# Nanobody substitutions against a HigA family antidote protein

The target is the addiction module antidote protein, HigA family, from Rouxiella badensis.

Target sequence: MYPFEPPHPGEIIAAAMAELNIGVRQLATAMEVSPSAVSRLLSRKRDVSPELALRLSRVLGSSAETWLKMQIYFNLHEAAKNVDVSRLEPVKARSYDEIKRPFGPRALQ

Starting nanobody, numbered sequentially along the chain: EVQLVESGGGVVQPGGSLRLSCVASRISIRFSFMAWYRQTPGNQRDWLATIVLFDKTLYADSVKGRFTVSRDNAKNTVYLQMNSLRPEDTALYYCRDELEGYWGQGTLVTVSS

A model of the two together, with the target as the first chain:
């Protein structure tokens, strides 16, 4: 799906820690989470949750949405390696556009 | 409001070089995936290059070795150095913030003799 292999958010966290010259315990203290929560993010054993995204955005910057989007991009890319949808067909129902989009872009804004 | 403004496009001969700039406002490019795309008439926008945190760069095969993406976080600016330009590089060039989904307005590059 993406034209490149997106990094896991843990890679971005690790890069930020290196730039700031801080370790796992310092980041965990700043985020008010356990050191294991940070270690699992760094080793890709834990996804960024909305709660972690809020803490990361406060402590490391950017926004909670951006941290979550990094996780979504990684997860989708990984899933695409093993999920073959080429044989799937659209359901024969009318398209979303044909039902007059009661939840279209205006409704979601 | 967030804006991405490309500049540096122009007319250049085959084999020539150009450097494009993309200045961002009201967002910081530091933590984002900043990318360059190009578009020819009647076609979708093609991905060219992405730069992420700590200047890790990724390139489409069509431009590897000829194009270099870089950035200056202090100026909130992303660059695309384009060398060995060919007529098929003629296109409208856009920068994009991949994570927030913002596009610039584009800058035109024409490669012709």
């Amino acid at each position: 799906m993406y034209p490149f292999e997106p990094p896991h958010p843990g890679e971005i966290i690790a890069a930020a820690m290196a730039e700031l010259n801080i370790g796992v315990r310092q980041l965990a203290t700043a985020m008010e989470v356990s050191p294991s929560a940070v270690s699992r993010l760094l080793s890709r054993k834990r996804d960024v949750s909305p709660e972690l995204a809020l803490r990361l955005s406060r402590v490391l910057g950017s926004s909670a949405e951006t941290w979550l989007k990094m996780q979504i991009y990684f997860n989708l890319h990984e899933a695409a390696k093993n999920v073959d949808v080429s044989r799937l067909e659209p359901v024969k129902a009318r398209s979303y556009d044909e039902i007059k989009r009661p939840f279209g872009p205006r409704a979601l804004q | 409001e967030v804006q991405l403004v490309e500049s540096g496009g122009g007319v250049v001969q085959p084999g020539g070089s150009l450097r494009l700039s993309c200045v961002a406002s009201r967002i910081s490019i530091r933590f984002s995936f900043m990318a360059w795309y190009r578009q020819t008439p009647g076609n979708q926008r093609d991905w060219l290059a992405t730069i992420v945190l700590f200047d890790k760069t990724l390139y489409a095969d069509s431009v590897k070795g000829r194009f270099t993406v870089s950035r200056d976080n202090a100026k909130n600016t992303v660059y695309l150095q384009m060398n060995s330009l060919r007529p098929e590089d003629t296109a409208l060039y856009y920068c994009r913030d991949e994570l927030e989904g913002y596009w610039g307005q584009g800058t035109l590059v024409t490669v012709s003799s």

All structures and binding outcomes below are computed predictions rather than experimental measurements.

## Candidate 1

R30S+L53F+E98S+E100Y is predicted to weaken binding relative to the baseline, the best design so far, which here is the starting nanobody. The substitutions span all three CDRs and remove three charges. Neither design has a reliable placement on the target, so contacts offer no explanation.

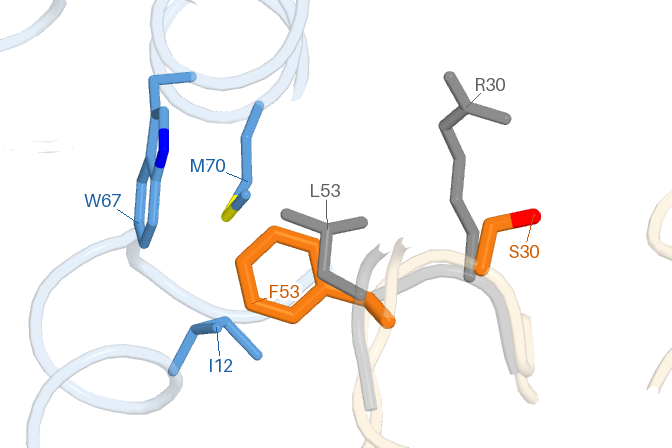
L53F and R30S near target Ile12, Trp67 and Met70, with the old binder overlaid on the new pose, old side chains in gray, new ones in orange and target residues in blue. Here and below, any dashes link polar atoms that lie close in one sampled model; the discussion ignores those that don't recur across predictions.

## Candidate 2

The F33L variant looks like a worse binder than the baseline in the prediction. A smaller aliphatic side chain replaces an aromatic ring in CDR1, but the binding mode remains uncertain, and the baseline stands.

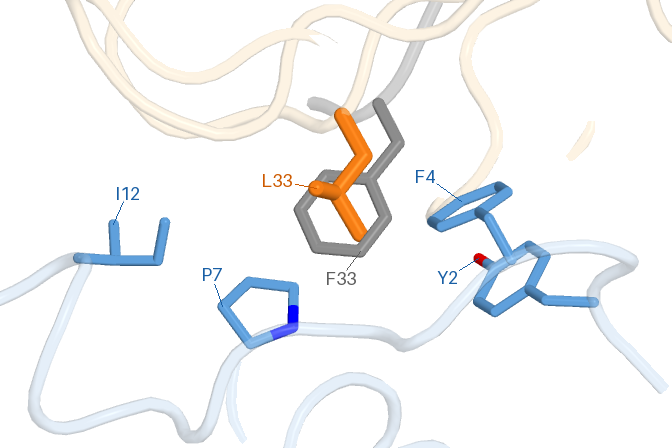
F33L with target Tyr2, Phe4, Pro7 and Ile12.

## Candidate 3

With E98K, the binder is predicted to be looser than the baseline. This charge reversal in CDR3 again yields no dependable model of the complex, and it is discarded.

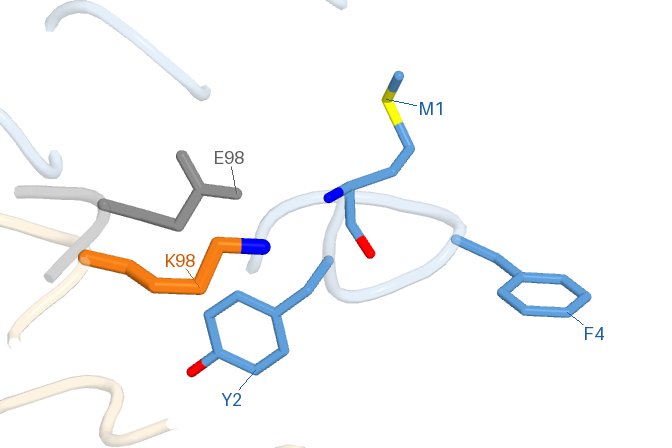
E98K with target Met1, Tyr2 and Phe4.

## Candidate 4

Under F31E, the modelled interface becomes stronger. The nanobody now adopts a well-defined pose, in which CDR1 Glu31 packs against target Ser62 and hydrogen bonds to it. A carboxylate plausibly suits this polar loop better than phenylalanine, whose ring cannot make such a bond. F31E enters the baseline.

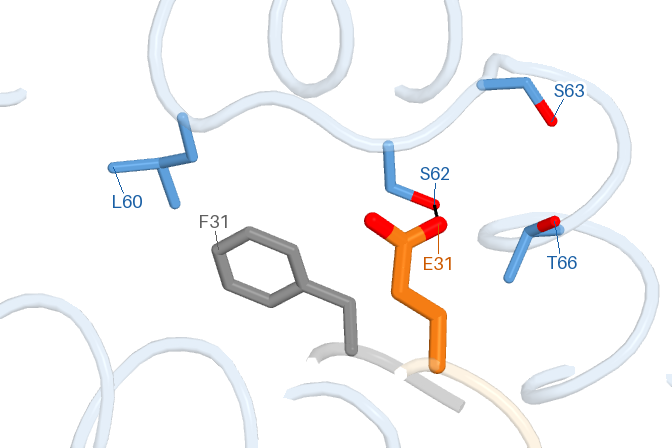
F31E with target Leu60, Ser62, Ser63 and Thr66.

## Candidate 5

The predicted grip of the F54R variant loosens. In the baseline, CDR2 Phe54 lies against Ile12, Ala15, Ala16 and Glu19 on a target helix; with arginine, the pose becomes uncertain. This largely nonpolar patch probably favors a ring over a flexible cation, despite the nearby glutamate. Phe54 stays.

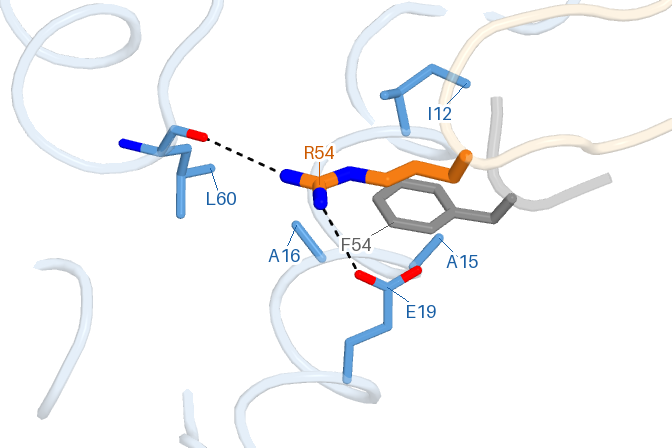
F54R with target Ile12, Ala15, Ala16, Glu19 and Leu60.

## Candidate 6

F33Y improves predicted binding. Tyr33 in CDR1 touches the same target residues as phenylalanine did: Pro7, Met70 and Tyr73. The added hydroxyl forms no identified hydrogen bond with the target, so the contacts leave the gain unexplained. F33Y is carried forward.

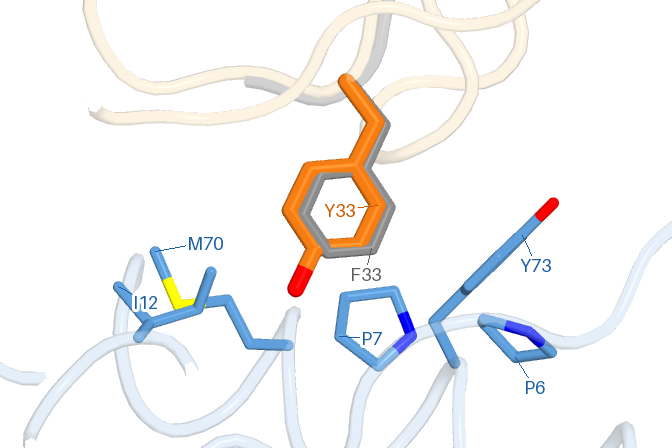
F33Y with target Pro6, Pro7, Ile12, Met70 and Tyr73.

## Candidate 7

The L58K variant is modelled as neither a better nor a worse binder than the baseline. In CDR2, lysine preserves leucine's packing against target Phe4 and adds a hydrogen bond to the backbone of target Glu5. That bond may only repay the cost of removing water from the charged group. Leu58 is retained.

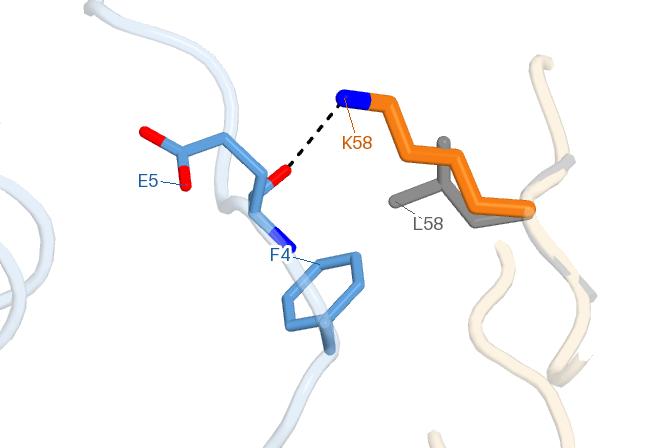
L58K with target Phe4 and Glu5.

## Candidate 8

With L53P, the binder is expected to be tighter than the baseline. Leu53 in CDR2 contacts target Ile12 and Met70. Proline keeps only Ile12, but neighboring binder Val52 now reaches Ile12 as well. Because proline restricts the backbone, it may hold the loop in a shape that fits the helix. L53P joins the baseline.

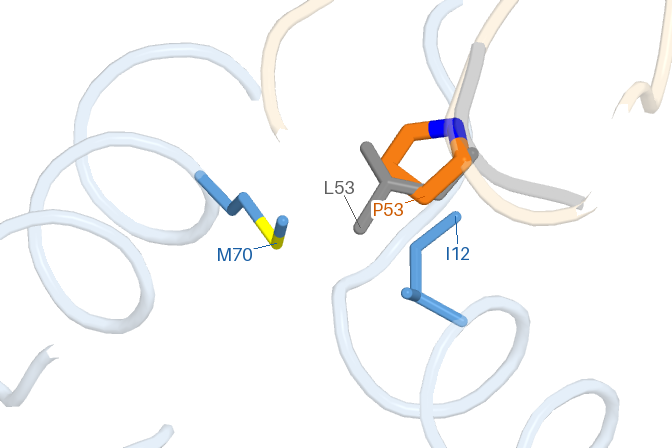
L53P with target Ile12 and Met70.

## Candidate 9

Under E98G, the computed interface becomes much weaker. CDR3 Glu98 rests against target Phe4 and Tyr73 and hydrogen bonds to the latter, whereas glycine offers only a backbone hydrogen bond to target Tyr2.

The rest of the binder also rearranges. Pro53 gains target Met70, Lys56 gains Glu11, and the Leu99 backbone bonds to Tyr73. However, Glu31 loses its bond to target Ser62, Tyr33 loses Tyr73, and Leu99 loses Met70. The Glu98 side chain thus appears to help seat the whole nanobody, and it is kept.

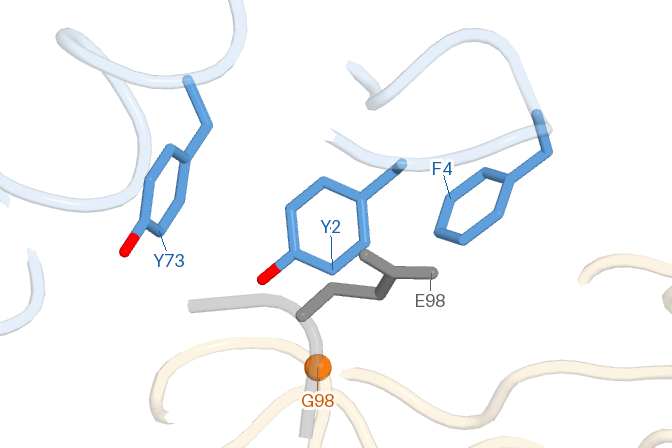
E98G with target Tyr2, Phe4 and Tyr73.

## Candidate 10

The modelled grip of the L99P variant loosens sharply. CDR3 Leu99 packs against target Met70 and Tyr73; proline keeps Tyr73 but trades Met70 for Tyr2. Binder Tyr33 moves from target Pro7 to Phe4, and Val52 loses Pro7 and Ile12, while Pro53 picks up Thr66 and Met70. Proline probably lacks leucine's reach and may distort the loop. Leu99 remains.

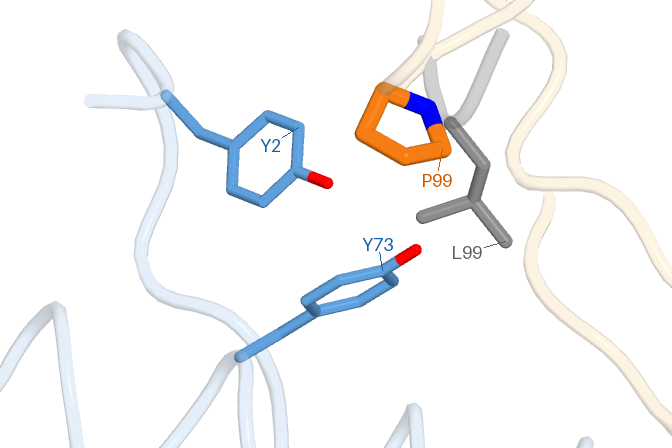
L99P with target Tyr2 and Tyr73, the old binder overlaid on the new pose.

## Candidate 11

E98K, now made on the updated baseline, greatly weakens predicted binding. Lysine still touches target Phe4 but loses both the packing and the hydrogen bond with Tyr73, and binder Tyr37 loses target Pro3. Lysine cannot accept a hydrogen bond as glutamate does. Together with E98G, this suggests that side-chain engagement of Tyr73 matters, and Glu98 again stays.

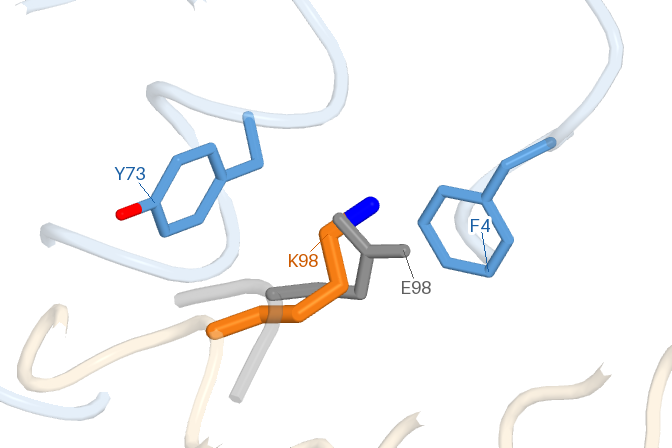
E98K with target Phe4 and Tyr73.

## Candidate 12

The L58I variant looks on par with the baseline in the prediction. Isoleucine, like leucine and lysine, contacts target Phe4, which suggests that this position accepts various aliphatic chains. The baseline is unchanged.

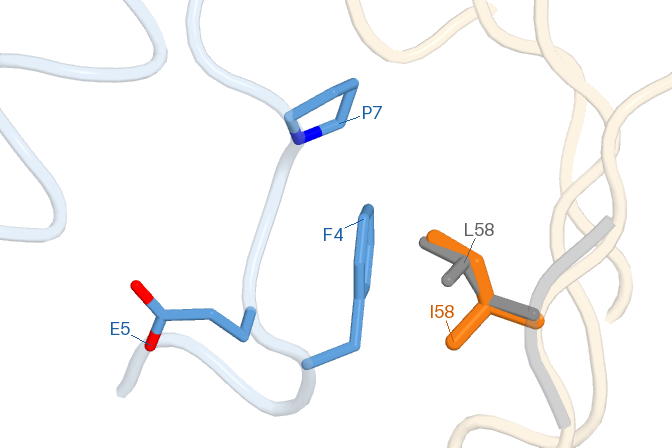
L58I with target Phe4, Glu5 and Pro7.

## Candidate 13

With Y33R+T50S+F54L+L58H, the binder is predicted to be far looser than the baseline. All four original residues make packing contacts: Tyr33 with target Pro7, Met70 and Tyr73, Thr50 and Leu58 with Phe4, and Phe54 with the helix around Ala15. The variant has no reliable pose. Losing nonpolar surface across CDR1 and CDR2 is a plausible cause, but no single substitution can be blamed. None is kept.

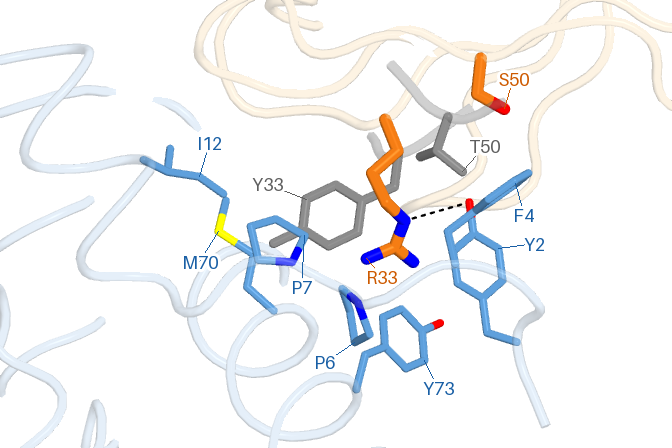
Y33R and T50S with target Phe4, Pro7, Ile12, Met70 and Tyr73.

## Candidate 14

Under Y33F, the predicted interface becomes weaker. The restored phenylalanine still contacts target Pro7, Met70 and Tyr73, although binder Val52 loses Ile12. Tyrosine is therefore preferred in two backgrounds. Its hydroxyl may subtly position the surrounding residues, but the contacts do not establish this. Tyr33 is retained.

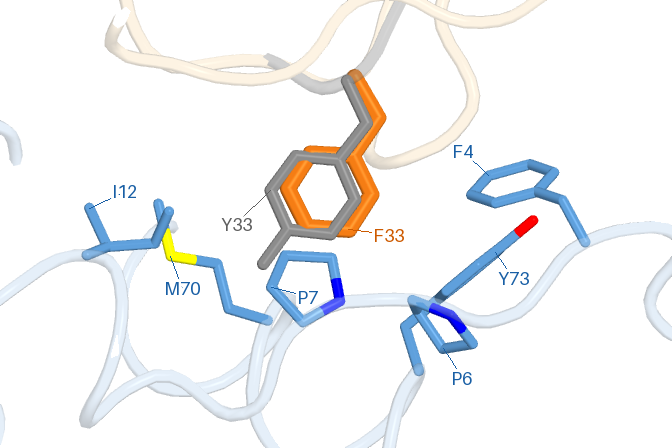
Y33F with target Phe4, Pro7, Ile12, Met70 and Tyr73.

## Candidate 15

The computed grip of the S28D+V52T+D55N+K56L variant tightens greatly. CDR1 position 28 has no persistent target contact before or after. In CDR2, Thr52 keeps valine's contact with target Ile12 but not Pro7. Asn55 hydrogen bonds to target Glu19, where Asp55 made no stable contact, and Leu56 packs against target Glu11, which Lys56 only grazed.

Elsewhere, binder Glu31 adds a hydrogen bond to target Thr66, Tyr33 gains Phe4, and Gln44 gains Met1. Binder Tyr37 loses target Pro3, Pro53 loses Ile12, and Phe54 loses Glu19.

Asparagine may help by replacing a negative charge near Glu19 with a hydrogen-bond donor, and leucine may cover the nonpolar stem of Glu11. These contributions cannot be separated, and all four substitutions enter the baseline.

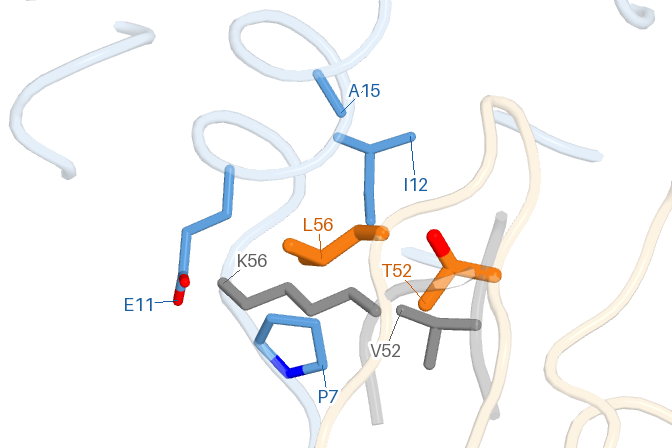
K56L and V52T with target Pro7, Glu11, Ile12 and Ala15.

## Candidate 16

L99D strongly weakens predicted binding. Leu99 now packs against target Lys69, Met70 and Tyr73. Aspartate keeps contact with Lys69, forms a salt bridge to it and hydrogen bonds to Tyr73 through both backbone and side chain, but gives up packing on Met70 and Tyr73.

Binder Glu31, Tyr37 and Pro53 gain contacts with target Lys69, Pro3 and Thr66, respectively. Meanwhile, binder Tyr33 loses target Pro7, Gln44 loses Met1, and Trp47 loses its backbone bond to Tyr2. The new polar bonds apparently cannot replace leucine's hydrophobic fit, and the loss of Met70 echoes L99P. Leu99 stays.

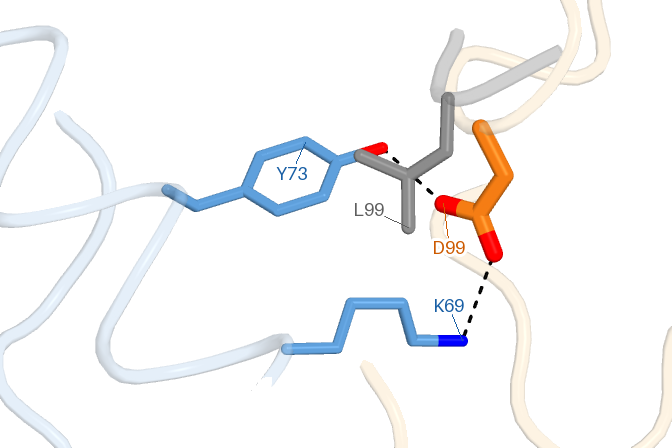
L99D with target Lys69 and Tyr73, the old binder overlaid on the new pose.

## Final design and target preferences

The best design is candidate 15, which carries S28D+F31E+F33Y+V52T+L53P+D55N+K56L. It has a confidently modelled interface and is predicted to bind far better than the starting nanobody.

Final sequence: EVQLVESGGGVVQPGGSLRLSCVASRIDIRESYMAWYRQTPGNQRDWLATITPFNLTLYADSVKGRFTVSRDNAKNTVYLQMNSLRPEDTALYYCRDELEGYWGQGTLVTVSS

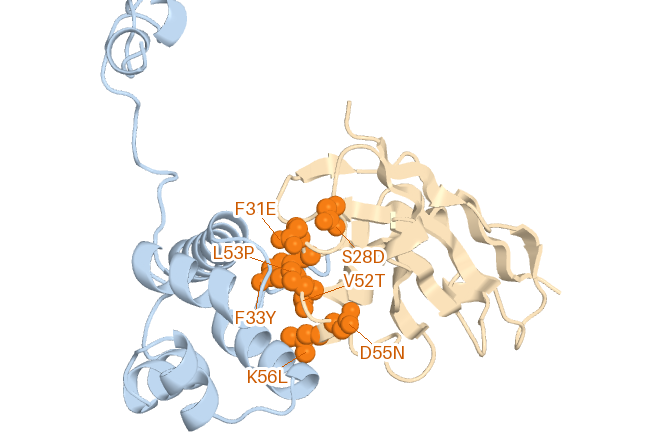
The whole final complex, with the target in pale blue, the binder in pale orange and side chains that differ from the start as orange spheres.

The predictions favor a hydrophobic core on the target's helices. Binder Phe54 supplies an aromatic ring to target Ile12, Ala15, Ala16, Leu60 and Trp67. Around target Met70 and Tyr73, the preferred residues are tyrosine at binder position 33, proline at 53 and leucine at 99.

They also favor specific polar partners: binder Glu31 for target Ser62 and Thr66, and Glu98 for Tyr73. Binder Asn55 at target Glu19 and Leu56 at Glu11 are supported only as part of a group. The salt bridge from binder Glu100 to target Lys69 and the contacts of framework Gln44, Asp46, Trp47 and Ala60 with the target's N terminus are modelled but not individually tested. Position 58, against target Phe4, tolerates leucine, isoleucine or lysine.

The predictions disfavor arginine at binder position 54, phenylalanine or leucine at 33, glycine or lysine at 98, and proline or aspartate at 99. For this target, they favor preserving nonpolar packing over trading it for additional polar bonds.